The starting design is a 74-residue minibinder directed at 4a-hydroxytetrahydrobiopterin dehydratase from a Nitrospirota bacterium. It lays its helix against a target helix and pairs its fourth strand with a target strand.

Target sequence: METAMDSGWIESGSAIEREFTFSSYLDGAKFAATVAEKAEEVAHHPDIVIGYKKVKIITTTHDRGDTVTQKDINLANEIDTLYQAG

Starting binder: RDNYSPDEQPLFLFIDKRRGRLVSELRTADGRLLKRGVARYSRRNIRRAVLEMILAAAAVDPSKPLYVVFNPLN

Predicted complex (target, then binder):
Amino acid sequence: METAMDSGWIESGSAIEREFTFSSYLDGAKFAATVAEKAEEVAHHPDIVIGYKKVKIITTTHDRGDTVTQKDINLANEIDTLYQAG
Amino acid sequence: RDNYSPDEQPLFLFIDKRRGRLVSELRTADGRLLKRGVARYSRRNIRRAVLEMILAAAAVDPSKPLYVVFNPLN
Repeated sequence: METAMDSGWIESGSAIEREFTFSSYLDGAKFAATVAEKAEEVAHHPDIVIGYKKVKIITTTHDRGDTVTQKDINLANEIDTLYQAG
Repeated sequence: RDNYSPDEQPLFLFIDKRRGRLVSELRTADGRLLKRGVARYSRRNIRRAVLEMILAAAAVDPSKPLYVVFNPLN
């Protein structure tokens, strides 16, 4: 049985992921860059997929055999805050 | 034109840190290299540097989605 976080993040294999929506490609690109900045600050980097008016963030801990750890959960919470702040 | 087709294959933008620089490779889904990029890296400019790399990559083919991968898979 798949377990999902209440914040809109879902388990996908050995990672968690969430898709965010935007009013333009540029806004999505700006969000992706802001996420990359946060990832650098916390030294934990996700994969970022930029599509038309949407951005999907995928995070896992590679040095633990590709498994979801507290680092991924903390990053997911930070990313949610960045999205809500606009 | 800024139109996108949701059915078109994405381009992949691989970004890696090397010796205080961001290095990027833009590739097709079948692995063909389209473009390389290099930008200076610092904590104060990382967001701008990444944004510029994303926008430069998107400009190569604006009709395709862009998959940004940090720490390239090879």

All structures and outcomes here are computed, not measured.

Along the binder's helix, Ile46, Arg47, Val50, Leu51, Leu55 and Ala58 cover the target from Glu37 back to Tyr25. On the binder's strand, Leu66 and Val68 form backbone hydrogen bonds with target Ile50 and Ile48.

## Variant 1: Y41F and L66W

Binder Tyr41, in a loop, has no lasting target contact, while Leu66 bonds to the backbone of target Ile50. In the model, this pair appears to impair binding severely. Phe41 makes no contact, and Trp66 keeps the bond while adding packing against target Tyr25 and Ile50. The large ring may fit poorly, but the two mutations cannot be separated.

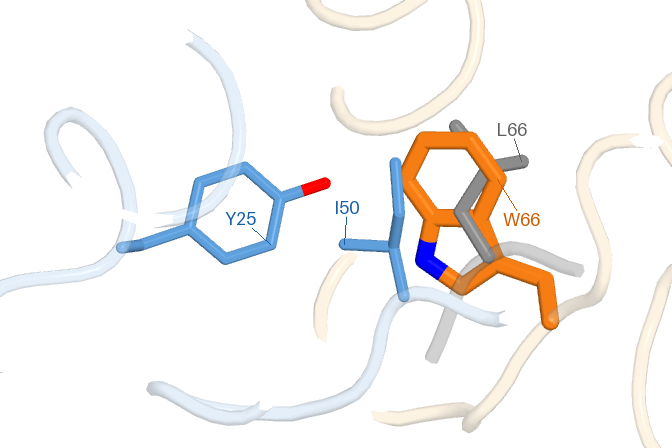
L66W beside target Tyr25 and Ile50, with the old side chain gray, the new one orange and target residues blue. Only one of the repeated predictions is pictured each time, with dashes for its possible hydrogen bonds; the text goes by what most predictions agree on, which may be fewer bonds.

## Variant 2: E52D

Glu52 lies in the binder's helix without steadily touching the target. In a word, the prediction for E52D is worse. Asp52 makes no contact either, and binder Lys17 stops packing against target Glu40. Aspartate suits helices less well than glutamate, so the cost may be indirect.

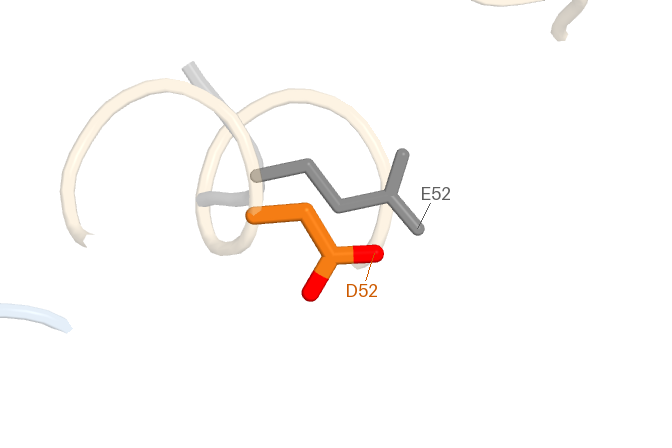
E52D, with no target residue near enough to draw.

## Variant 3: I46R

Ile46, in the binder's helix, rests against target Glu37. The I46R change seems to do little to predicted binding. Arg46 leans on target Glu40 instead, without a salt bridge, apparently trading one contact for a comparable one. Ile46 stays.

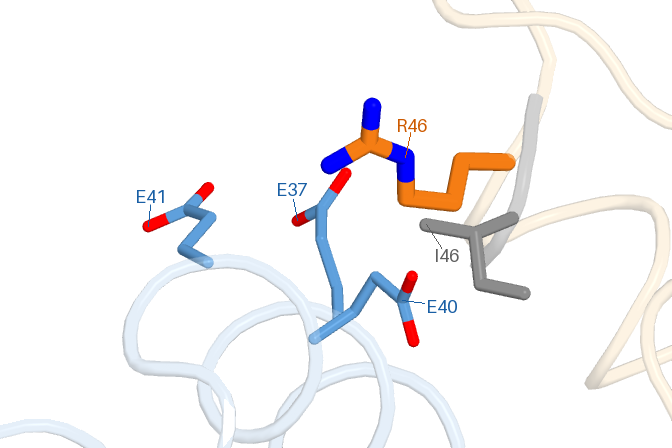
I46R with target Glu37, Glu40 and Glu41.

## Variant 4: L55I

Binder Leu55 meets target Leu26 between the helices. With L55I introduced, predicted affinity falls sharply. Ile55 still touches Leu26, so the contacts do not explain the drop. Branching next to the backbone may suit this helical position poorly.

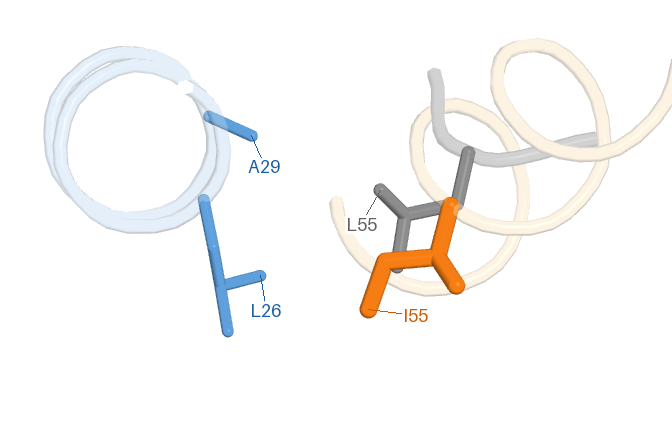
L55I with target Leu26 and Ala29.

## Variant 5: Y4L and R47M

Binder Tyr4, in a loop, has no steady partner. Arg47 lies across target Ala33, Thr34 and Glu37, forming a salt bridge with the glutamate. These mutations appear to impair modelled binding greatly. The binder cannot be placed reliably, so its new contacts are unknown. Losing the positive charge is a plausible cause, though Y4L could contribute.

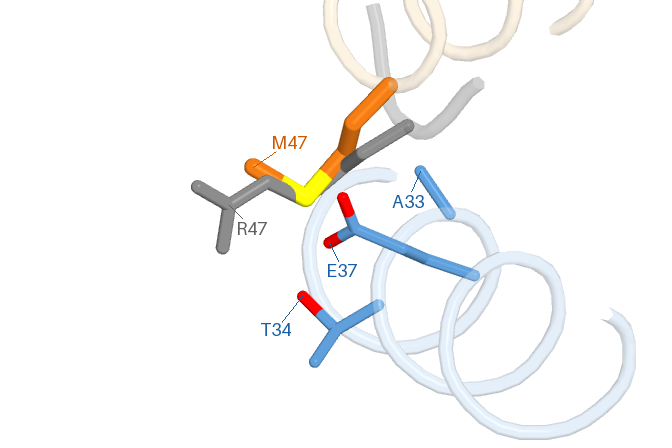
R47M with target Ala33, Thr34 and Glu37.

## Variant 6: N3H

Asn3, in the binder's N-terminal loop, makes no regular target contact. Summed up in a word, the computed result is better. His3 settles against target Tyr52, and contact between their rings probably extends the interface. N3H is carried forward in the best design so far.

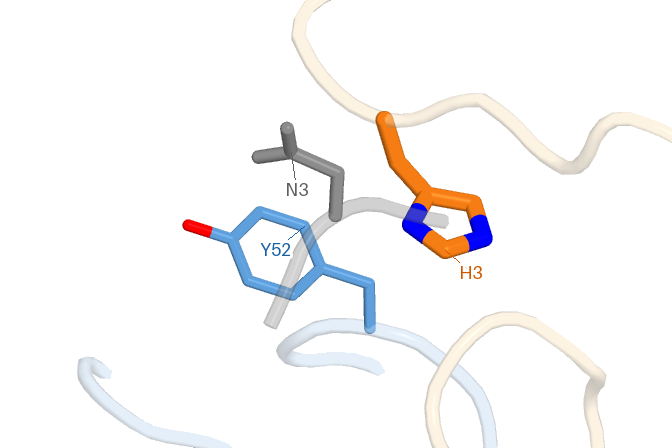
N3H near target Tyr52, with the old binder overlaid on the new pose.

## Variant 7: V60R

Val60, in the binder's helix, has no stable contact with the target. The V60R change seems to do next to nothing in the model. Arg60 also finds no partner, which probably explains the tolerance. Val60 stays.

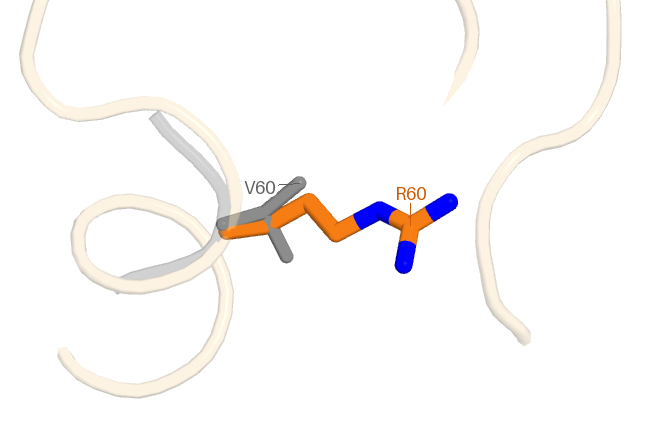
V60R, with no target residue within drawing range.

## Variant 8: L66F

Binder Leu66 pairs with target Ile50 through its backbone. With L66F introduced, predicted affinity falls. Phe66 keeps that bond and packs against Ile50, and binder Ile54 gains target Ala29 and Ala32. However, binder Tyr67 loses target Asp47, and Phe70 loses target Ile48. The ring may disturb the fit further along the strand.

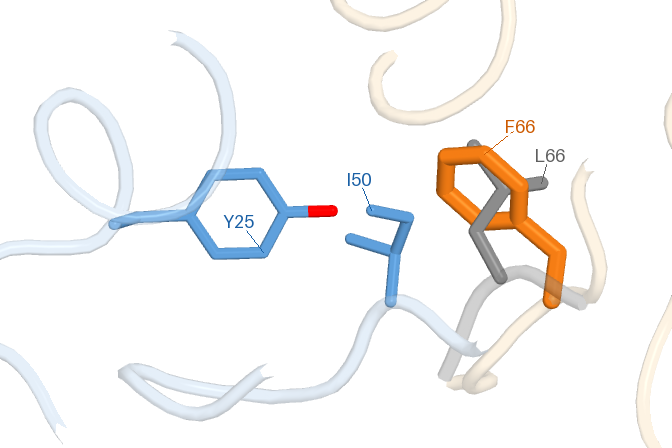
L66F with target Tyr25 and Ile50.

## Variant 9: P10V and P65E

Pro10, in the binder's first strand, has no steady target contact, and Pro65, in the fourth, only grazes target Ile50 and Gly51. The pair appears to improve predicted binding. Val10 makes no contact, but Glu65 packs against target Val49 and Gly51 and forms a salt bridge with target Lys54. Binder Tyr41 also gains packing and a hydrogen bond with target Glu40.

The new charge pair may help, as may removing prolines, which lack the backbone NH used in strand pairing. Neither mutation can be credited alone, and both are carried forward.

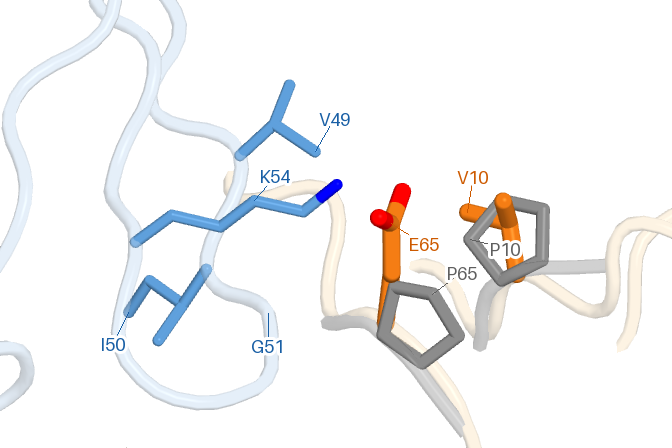
P65E and P10V, with target Val49, Ile50, Gly51 and Lys54.

## Variant 10: L51Y

Leu51, midway along the binder's helix, touches target Ala29 and Lys30. The one-word prediction for L51Y is worse. Tyr51 lies against target Ala33, Thr34 and Glu37 instead, and neighboring contacts rearrange, with binder Ile46 leaving Glu37. The helix seems to shift when leucine no longer fills its spot.

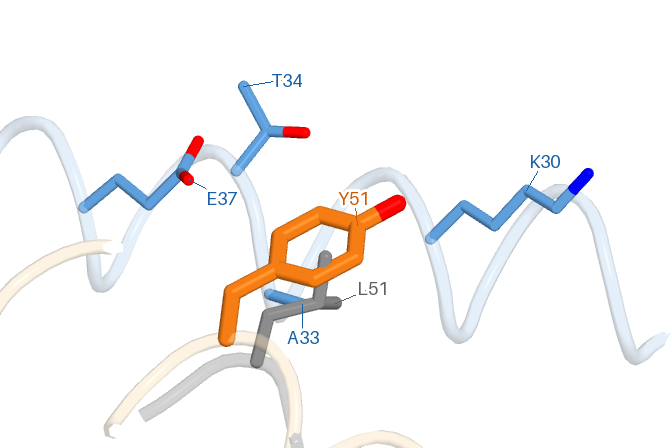
L51Y with target Lys30, Ala33, Thr34 and Glu37, the old binder overlaid on the new pose.

## Variant 11: K17R

Lys17, in a binder loop, forms a salt bridge with target Glu40. The K17R change seems to leave predicted binding much as it was. Arg17 keeps the bridge, although binder Tyr41 stops packing against Glu40. Either positive side chain apparently serves, and Lys17 stays.

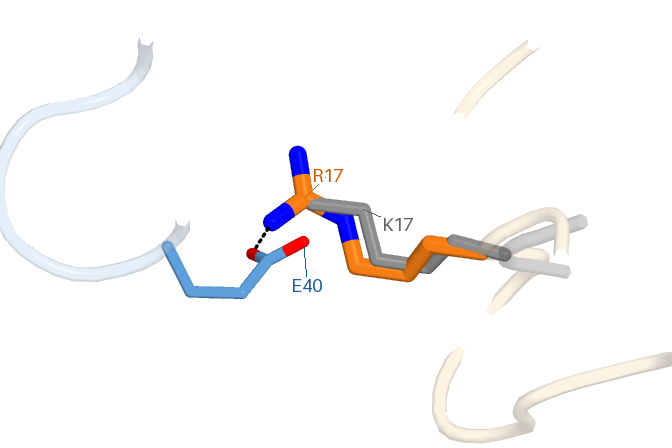
K17R with target Glu40.

## Variant 12: R47M

Binder Arg47 spans target Ala33, Thr34 and Glu37 and pairs with the glutamate's charge. With R47M introduced alone, computed affinity falls steeply. Met47 touches only Ala33, while binder Tyr41 loses target Glu40 and Glu65 loses target Gly51. A neutral chain seems a poor partner for this acidic stretch, and R47M could account for variant 5 by itself.

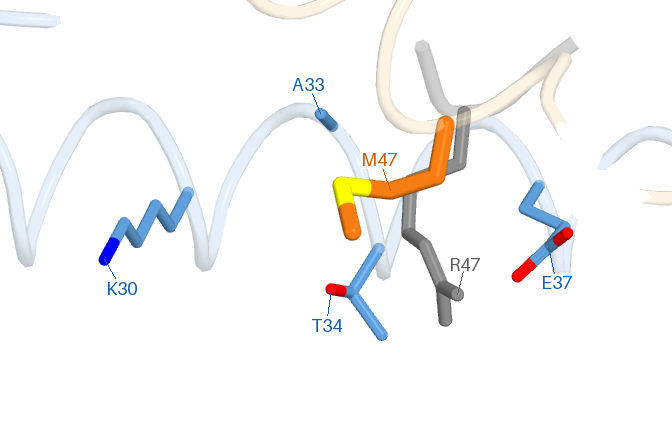
R47M with target Lys30, Ala33, Thr34 and Glu37.

## Variant 13: A58R and F70L

Binder Ala58 touches target Tyr25, while Phe70, on the pairing strand, contacts target Ala36, His45 and Ile48. Together, the mutations appear to have little effect on modelled binding. Arg58 still meets Tyr25, and Leu70 keeps Ala36 and His45. Binder Tyr41 loses target Glu40 and Glu65 loses target Val49, suggesting those contacts are dispensable. Neither mutation is kept.

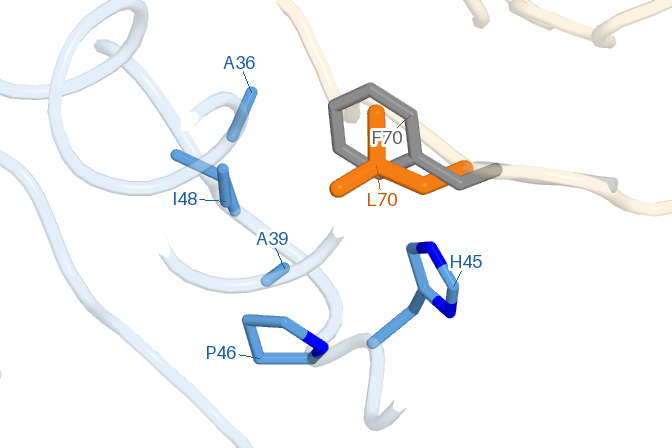
F70L with target Ala36, Ala39, His45, Pro46 and Ile48.

## Variant 14: R47I and L66M

Binder Arg47 contacts target Ala33, Thr34 and Glu37, and Leu66 bonds to target Ile50. Put briefly, the prediction is far worse. Ile47 reaches Ala33 and Glu37 but offers no charge, and binder Ile46 loses Glu37. Met66 keeps the backbone bond. The missing charge fits the R47M result, but either mutation could be responsible.

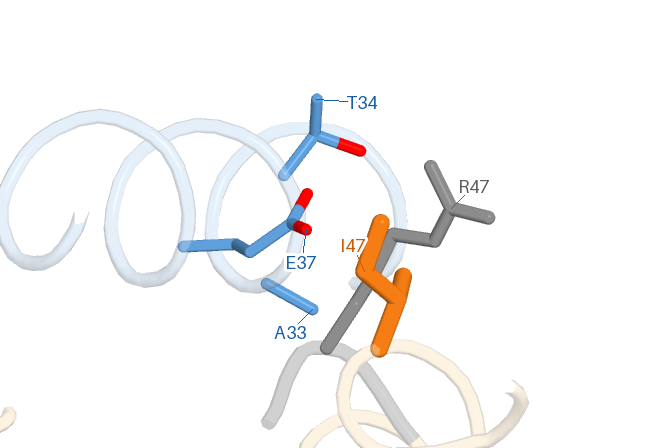
R47I with target Ala33, Thr34 and Glu37.

## Variant 15: L51K and K64Q

Binder Leu51 sits against target Ala29 and Lys30, while Lys64, in a loop, has no consistent partner. The double change seems to hurt predicted binding. Lys51 moves to target Ala33, and Gln64 just brushes target Ile50. The helix contacts rearrange much as with L51Y, which points to the loss of leucine, though K64Q is not tested alone.

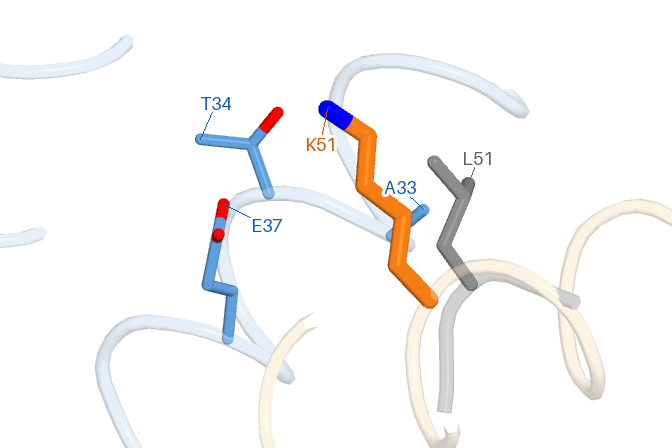
L51K with target Ala33, Thr34 and Glu37, the old binder overlaid on the new pose.

## Variant 16: L66M

Binder Leu66 hydrogen-bonds to the backbone of target Ile50. With only L66M introduced, predicted affinity drops sharply. Met66 preserves the bond, but binder Tyr67 loses its hydrogen bond to target Asp47, and Tyr41 loses target Glu40. Since both aromatic replacements also fare badly, leucine's shape may be what seats this strand. L66M could also explain variant 14 without R47I.

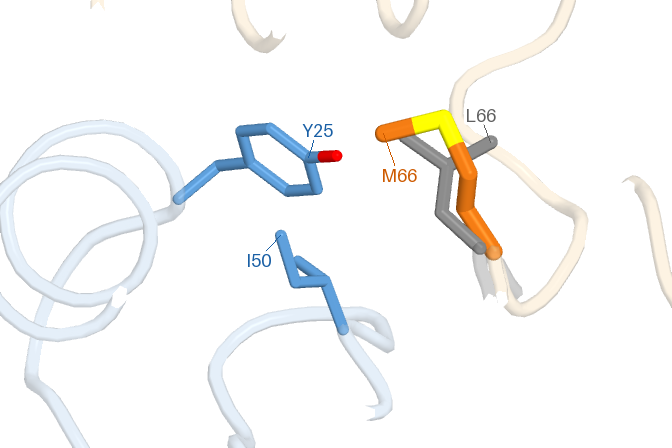
L66M with target Tyr25 and Ile50.

## Variant 17: F70L

Binder Phe70 nestles against target Ala36, His45 and Ile48. F70L alone appears to have almost no effect on computed binding. Leu70 gives up Ile48 but holds the other two, so a smaller hydrophobic group seems sufficient. Given variant 13, A58R is probably neutral too. Phe70 stays.

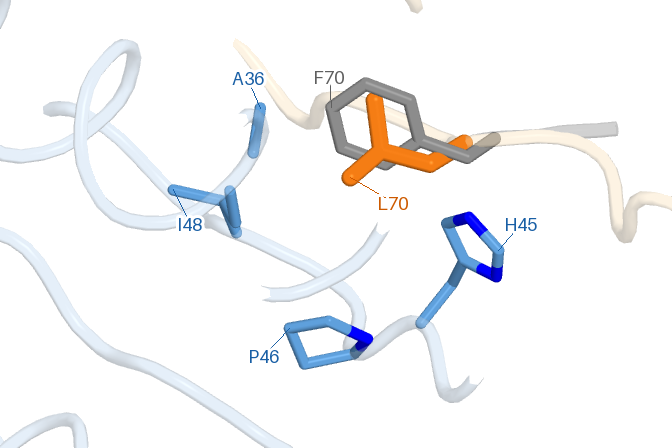
F70L with target Ala36, His45, Pro46 and Ile48.

## Variant 18: Q9F and R47K

Gln9, in the binder's first strand, has no lasting target contact. Arg47 covers target Ala33, Thr34 and Glu37, with a salt bridge to the glutamate. In a word, the modelled outcome is better. Phe9 makes no contact, Lys47 touches the same three residues without the bridge, and binder Ile15 gains target Glu40.

A long, positive side chain may matter more than the bridge itself. The contacts do not clearly explain the gain or show which mutation supplies it. Both are kept.

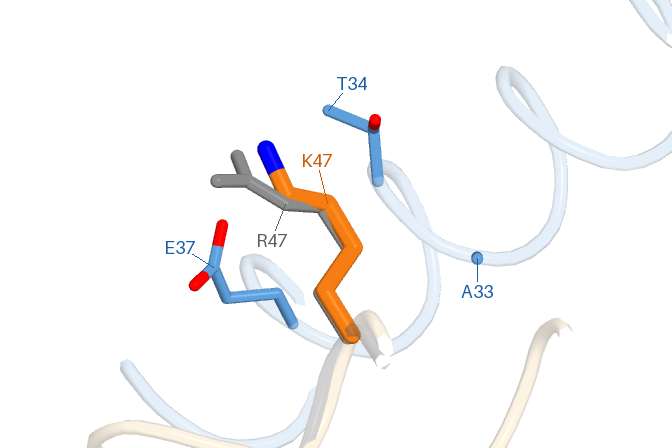
R47K with target Ala33, Thr34 and Glu37.

## The best design overall

Variant 18 carries N3H, Q9F, P10V, R47K and P65E. It is predicted to bind far better than the starting design, with a confidently modelled interface.

Final binder: RDHYSPDEFVLFLFIDKRRGRLVSELRTADGRLLKRGVARYSRRNIKRAVLEMILAAAAVDPSKELYVVFNPLN

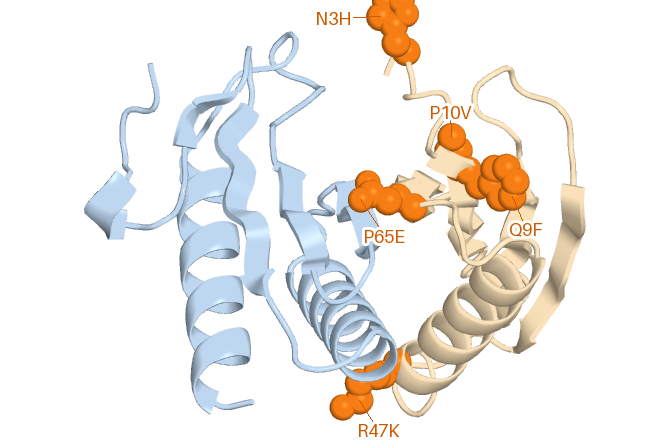
The final complex, with the target pale blue, the binder pale orange and the changed side chains as orange spheres.

## What this target wants

Against the target's helix, the predictions favor leucine at binder positions 51 and 55, facing target Ala29, Lys30 and Leu26. They also favor a long, positive side chain at 47, beside target Glu37. Lysine or arginine at 17 can pair with target Glu40.

Along the target's strand, they favor backbone pairing through binder Leu66 and Val68, with leucine specifically at 66 and phenylalanine or leucine at 70. Binder Glu65, opposite target Lys54, belongs to a favorable pair of mutations. Histidine at 3 helps when introduced, although its contact with target Tyr52 is not evident in the final model.

The predictions argue against a neutral side chain at 47, tyrosine or probably lysine at 51, aspartate at 52, isoleucine at 55, and methionine or aromatic rings at 66. Even a conservative swap that keeps a residue's own contacts can weaken predicted binding.